Target, human profilin-1: AGWNAYIDNLMADGTCQDAAIVGYKDSPSVWAAVPGKTFVNITPAEVGVLVGKDRSSFYVNGLTLGGQKCSVIRDSLLQDGEFSMDLRTKSTGGAPTFNVTVTKTDKTLVLLMGKEGVHGGLINKKCYEMASHLRRSQY

Starting antibody Fv, heavy (HC) and light (LC) chains: VH: QVQLVQSGAEVKKPGASVKVSCKASGYTFTYHDINWVRQAPGQGLEWMGEIFLERLKTYYDEKFQGRVTMTRDTSISTAYMELSRLRSDDTAVYYCARPYGYFLSGLAYWGQGTTVTVSS VL: DIQMTQSPSFLSASVGDRVTITCRASQSVYKLLAWYQQKPEKAPKRLIYKASTLQSGVPSRFSGSGSGTEFTLTISSLQPEDFATYYCQQTYSEPRTFGQGTKLEIK

Structure prediction before any mutation:
């Protein structure tokens, strides 16, 4: 069981390519993630950008997650009742881009990246539902 | 145990409205979405829409455009579906249903159905 | 909208037969496909979700497979209580459309 079971649950329906649960308090760290993908490489500095007080610079400059450059589409990560942020990966040369959602609980961030063509609304709802489950379990 | 108990059968004239209720028990009402599905006599299942109770968001099939409203009253654990400007082809059994666990897993629990008959 | 097409629409079979019902989506729904059984004048009963996960309490003779656009429901040894109408539903996107149904009748 443990945190990897939540990653397996998020990945089971085939709509997503990456997922992670990340602790953001004190010494940020990846608690569980899909091995060999992007989110496993999320750094404390990247977590700091996500949960930081500056909620405007990343609209201009973007941000990175495990080194993957992303545009911020909508930020409600620190907003009561939402606690979610929608992003899209950046690419060059016509390579595909993917929808990403980050949601926040009392102790964690839940991150989810969709496969090519998977709509952002679906990714947002999946990520939100996992975060809601964790909040009800005191995380 | 999870139960969804719907309001009783209705007979309506064309142009009227109907509001079907769906009372939930056996779980925390706001933790799960409610879907509405109808079935005309001798026909298949037709998804009408869903209400995400925690976020209070609704999604409707465009075929019911402007005629359907899905609401809820958390104080009595009850969801509602109201269909207006009824016509004879709205005659159907209307079901409320909810998923189990994962919301994209389909509809695990169903109400008993509410027969709505629209005739002149 | 994603259209779901079931085949066959009608199937006649004997107790003990292996029965296969197929469901085709007009575009990929990944593994987000559920199967339901409905008996006359009763609400549908979910048998399978996420294409192949068997609902608790459903007999193991039922199984599902597929991903993307093509899915199957298999009953390995048909029982008298299995004569019913079967529906698939894609659960990937709104509207969460159903197939037209497959009526399974006793031969």

The site combined helices and loops of profilin-1. The HC faced mainly the helix from target L122 to R136, including the charged K125, K126 and E129, while the LC covered target loop residues D13, G14, T15 and V118. Numbering is sequential along each chain.

All structures and binding effects were computed, and none was measured. Each mutant was built on the best design so far, called the reference.

## Mutant 1: HC Y31W/F52E

HC Y31 lay against target R136, and HC F52 against target K125. The Y31W/F52E change was predicted to hurt binding badly, so the start remained the reference.

The antibody docked differently, with HC W31 on target S71 and I73 and HC E52 on target H119. Neither mutation could be blamed alone.

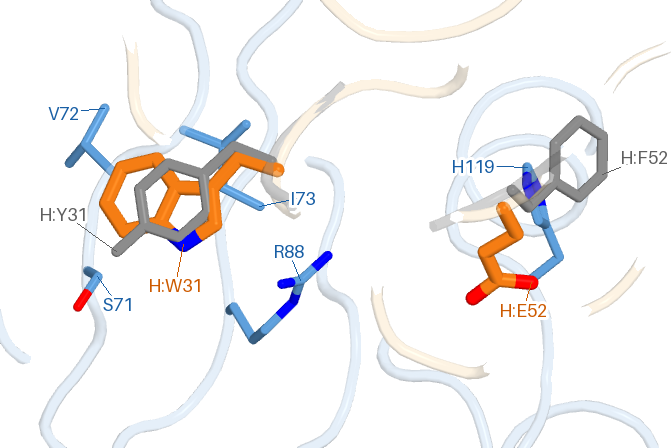
HC Y31W/F52E near target S71, I73 and H119, with the old binder laid onto the new pose (old side chains gray, new ones orange, target residues blue). The close-ups each come from a single predicted structure, whose polar contacts are dashed; some don't hold up in repeat predictions, and the text doesn't count them.

## Mutant 2: HC Y31W, LC K31L

HC Y31 touched target R136, while LC K31 rested on target D13, their backbones hydrogen-bonded. This mutant's predicted affinity was higher than the reference's, and both mutations were kept.

The new residues made the same contacts, leaving the gain unexplained. A bond between backbones can survive even a swap from charged to hydrophobic.

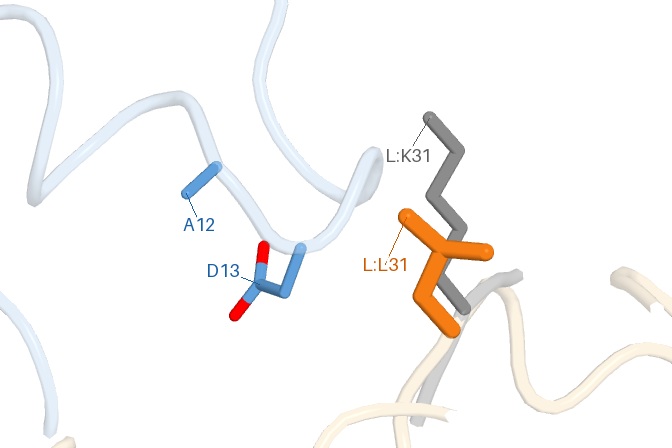
LC K31L beside target A12 and D13.

## Mutant 3: HC Y102R, LC L31D/Y92W

HC Y102 and LC L31 both hydrogen-bonded to target D13, and LC Y92 covered target T15 and L122. Set against the reference, the mutant was a far weaker predicted binder and was dropped.

No reliable pose emerged. Repulsion between LC D31 and target D13 was one possible cause, but the other mutations could also have mattered.

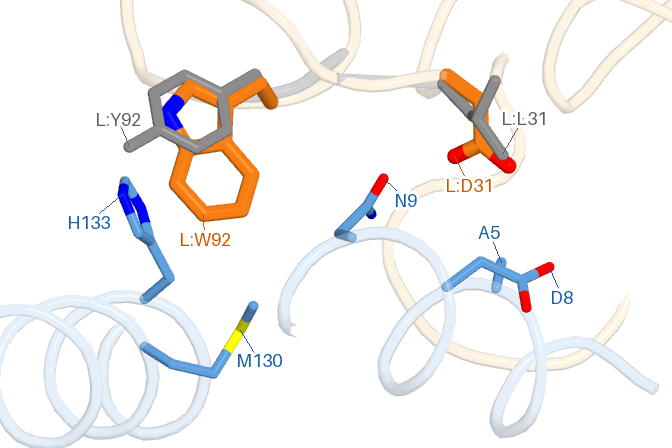
LC L31D/Y92W near target D8, N9 and M130, with the old binder laid onto the new pose.

## Mutant 4: HC W31Y, LC Y30F

HC W31 leaned on target R136, and LC Y30 on target G14, T15 and V118. The change seemed to do nothing for computed binding, and the reference stood.

Both new rings kept those partners, although HC contacts shifted elsewhere. The hydroxyl of LC Y30 was probably dispensable.

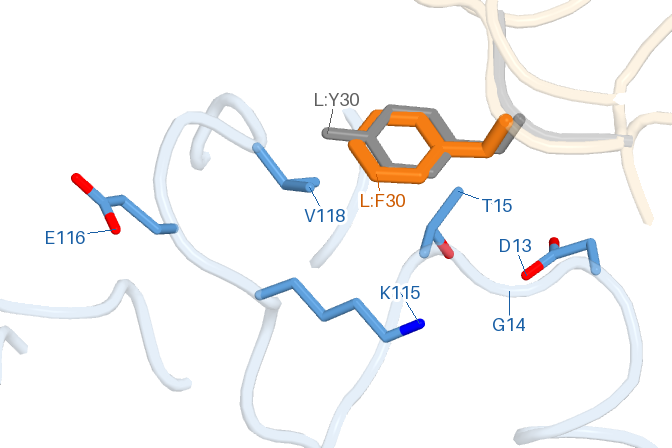
LC Y30F among target G14, T15 and V118.

## Mutant 5: HC E54G, LC L31K

HC E54 touched target Y128, hydrogen-bonded to S132 and formed a salt bridge with R136; LC L31 held target D13. Modeled affinity was lower than the reference's, and the mutant was discarded.

HC G54 made no lasting contact, whereas LC K31 still held target D13. Losing the glutamate was therefore the likelier cause.

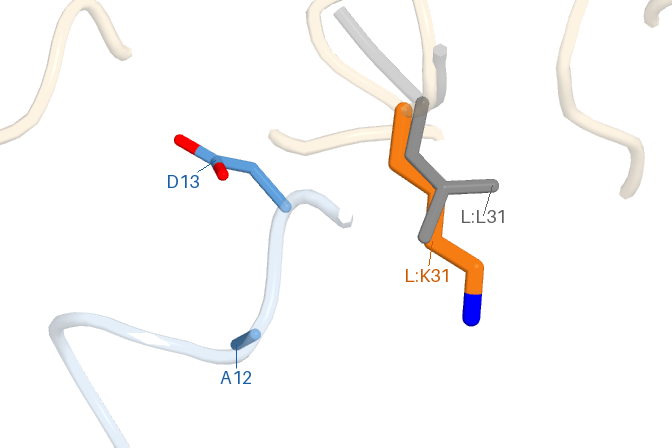
LC L31K beside target A12 and D13.

## Mutant 6: HC Y102L, LC E94Y

HC Y102, in CDR-H3, hydrogen-bonded to target D13, while LC E94 had no stable partner. The mutant was a slightly stronger predicted binder and became the reference.

HC L102 met target H133, LC Y94 grazed target K125, and HC F103 gained target N9, though HC L104 lost target K126. New packing may have outweighed the lost hydrogen bond, but neither mutation was isolated.

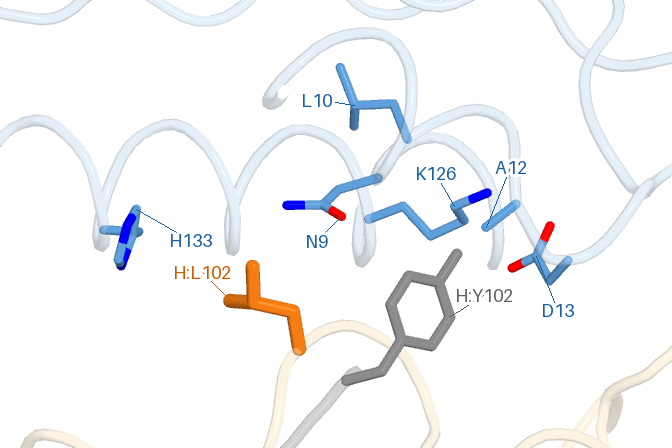
HC Y102L with target N9, D13, K126 and H133.

## Mutant 7: HC Y100P/L102F, LC T53S

HC L102 touched target H133; HC Y100 and LC T53 had no persistent contacts. The change appeared to leave predicted binding about the same and was not kept.

HC F102 reached target L10, K126 and E129, but HC F103 lost target K126 and HC E54 its bond to target S132. Gains and losses may have canceled.

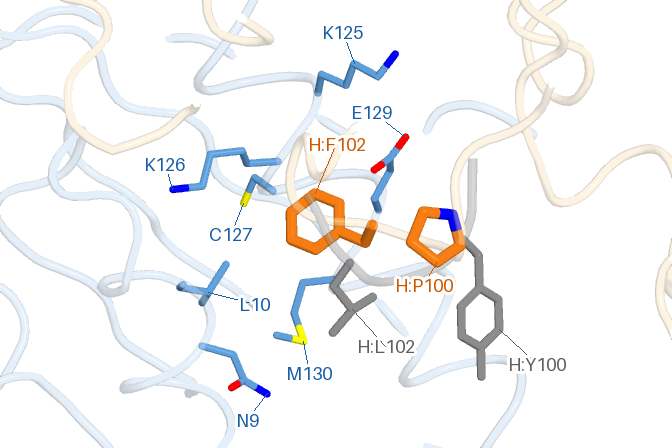
HC Y100P/L102F near target L10, K126 and E129.

## Mutant 8: HC L102N, LC Y94D/R96W

HC L102 met target H133, LC Y94 brushed target K125, and LC R96 placed a like charge near that lysine. Computed affinity was far below that of the reference, which was retained.

The pose was too uncertain to explain why. Any relief from charge repulsion was apparently outweighed.

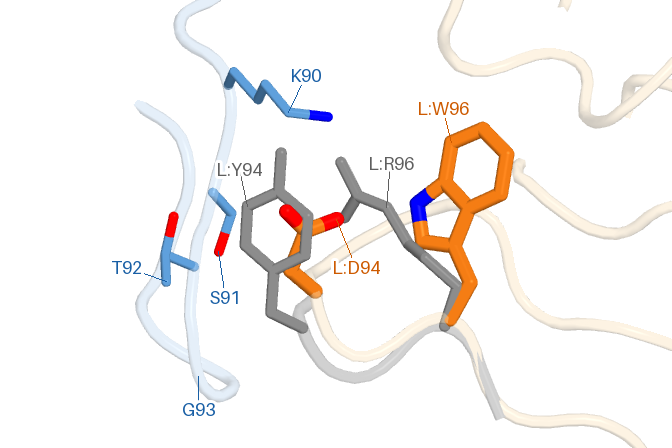
LC Y94D/R96W near target K90, S91 and T92, with the old binder laid onto the new pose.

## Mutant 9: HC W31Q/R55F/F103Q

HC W31 held target R136, and HC R55 engaged target E82, N124 and Y128. HC F103 nestled among target N9, L10, K126, E129 and M130. Against the reference, the mutant was a much weaker modeled binder and was rejected.

It could not be placed with confidence. Polar glutamine was plausibly a poor substitute for the enclosed HC F103 ring, though losing the polar bonds of HC R55 could also have contributed.

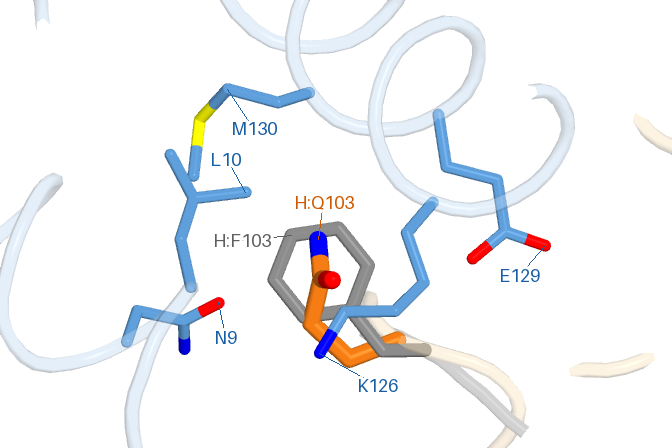
HC F103Q with target N9, L10, K126, E129 and M130.

## Mutant 10: HC W31Y/L102F

HC W31 lay on target R136 with a backbone hydrogen bond, and HC L102 touched target H133. The change made no evident difference to predicted binding, so the reference stayed.

HC Y31 kept the packing without the bond, and HC F102 settled on target N9 and M130. HC position 102 again seemed to accept either hydrophobic residue.

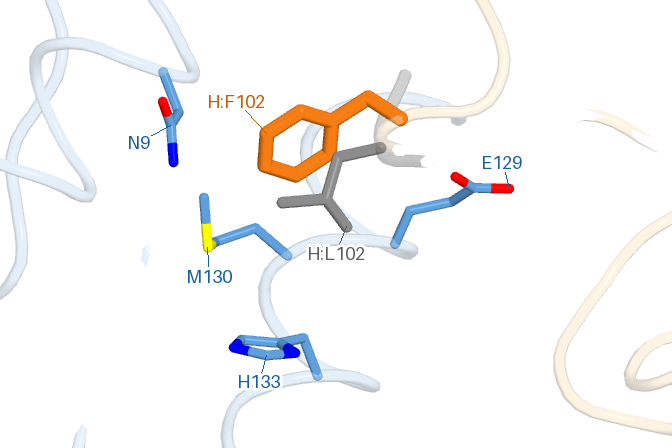
HC L102F near target N9, M130 and H133.

## Mutant 11: HC F52E/K57L/T58E

In CDR-H2, HC F52 rested on target K125, HC K57 skimmed target E82, and HC T58 had no regular partner. Predicted affinity was slightly higher than the reference's, and all three mutations were carried forward.

HC E52 formed a salt bridge with target K125, while HC L57 and E58 made no lasting contact. HC E54 gained a hydrogen bond to target Y128, and HC R55 lost its bridge to target E82. Charge pairing may have helped, but F52E had also appeared in the much poorer mutant 1, so any benefit probably depended on the surrounding sequence.

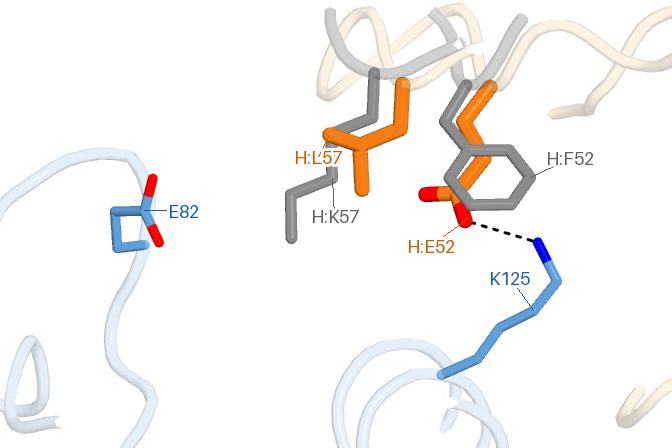
HC F52E/K57L with target E82 and K125.

## Mutant 12: HC Y100P, LC L31K

HC Y100 lacked a stable contact, and LC L31 held target D13. The mutant was a roughly equivalent predicted binder, leaving the reference in place.

HC P100 also found no partner, and LC K31 kept the backbone bond. Both positions seemed tolerant, despite some rearranged CDR-H3 contacts.

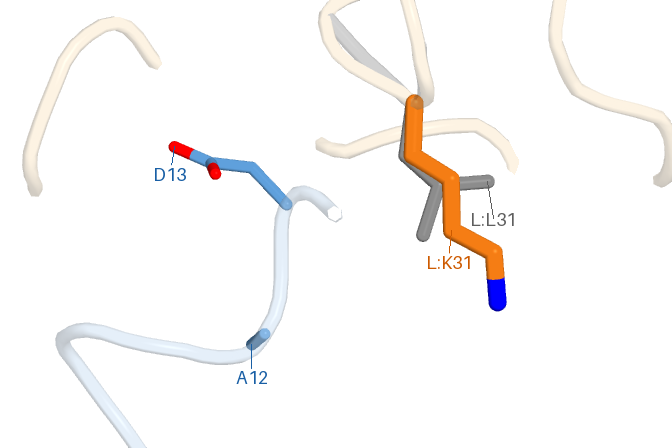
LC L31K next to target A12 and D13.

## Mutant 13: HC W31Y, LC L31K

HC W31 and LC L31 contacted target R136 and D13, respectively. Restoring the starting residues seemed to do nothing for modeled binding, and the reference was unchanged.

Both contacts persisted, although HC E54 lost its bridge to target R136. The advantage seen in mutant 2 thus did not show in this background, and the contacts did not reveal why.

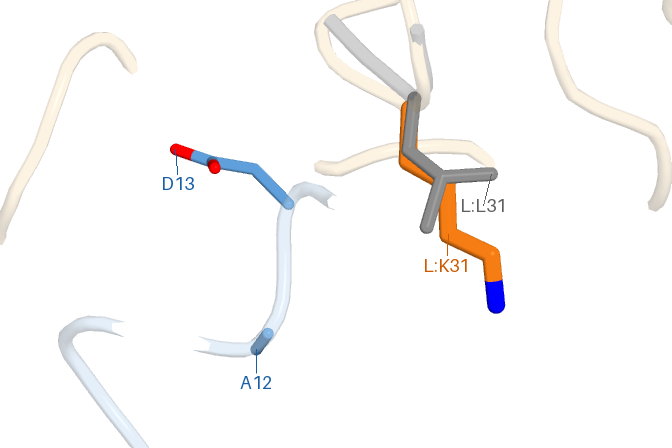
LC L31K alongside target A12 and D13.

## Mutant 14: HC W31M, LC Y92L

HC W31 lay against target R136, and LC Y92 spanned target T15 and L122. Computed affinity was lower than the reference's, and neither mutation was kept.

HC M31 still touched target R136, whereas LC L92 kept target L122 but lost T15. Flat rings may have covered these surfaces better, though the two effects were not separated.

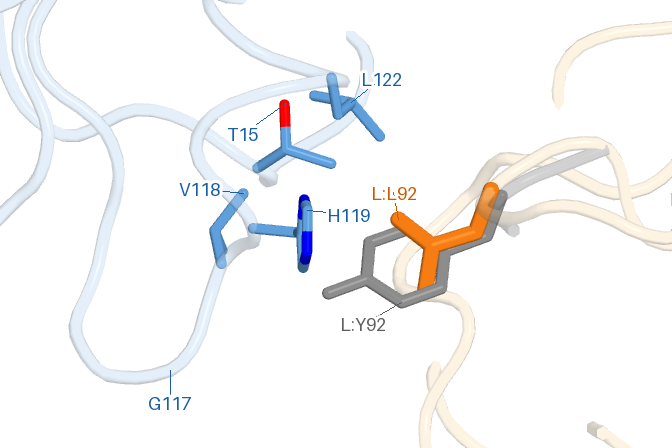
LC Y92L near target T15, H119 and L122.

## The resulting design

Mutant 11 was the best overall, with far better predicted binding than the start. It carried HC Y31W/F52E/K57L/T58E/Y102L and LC K31L/E94Y.

Its sequence: VH: QVQLVQSGAEVKKPGASVKVSCKASGYTFTWHDINWVRQAPGQGLEWMGEIELERLLEYYDEKFQGRVTMTRDTSISTAYMELSRLRSDDTAVYYCARPYGLFLSGLAYWGQGTTVTVSS VL: DIQMTQSPSFLSASVGDRVTITCRASQSVYLLLAWYQQKPEKAPKRLIYKASTLQSGVPSRFSGSGSGTEFTLTISSLQPEDFATYYCQQTYSYPRTFGQGTKLEIK

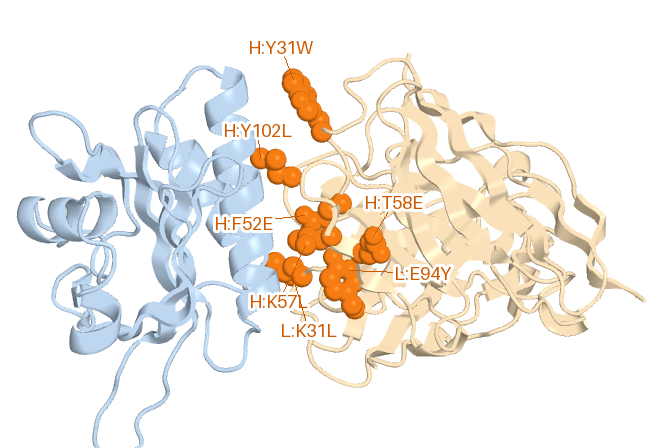
The whole complex, with profilin-1 pale blue, the antibody pale orange and side chains that differ from the start as orange spheres.

The predictions favored acidic side chains facing the target helix's positive charges: HC D33, E50 and, in a suitable background, E52 around target K125, and HC E54 opposite target R136. HC R55 added a hydrogen bond to target N124.

They also favored hydrophobic packing, with HC F103 among target L10, K126 and M130, HC L104 on target L122, and leucine or phenylalanine at HC 102. Aromatic rings suited HC 31 against target R136, and LC 30 and 92 around target T15. LC 31 held target D13 through its backbone and accepted leucine or lysine.

The predictions disfavored combinations that removed the HC E54 side chain, put arginine or asparagine at HC 102 or glutamine at HC 103, placed aspartate at LC 31, or replaced HC R55, LC Y92 or LC R96. Each was tried only alongside other mutations, so these cautions remained inferences.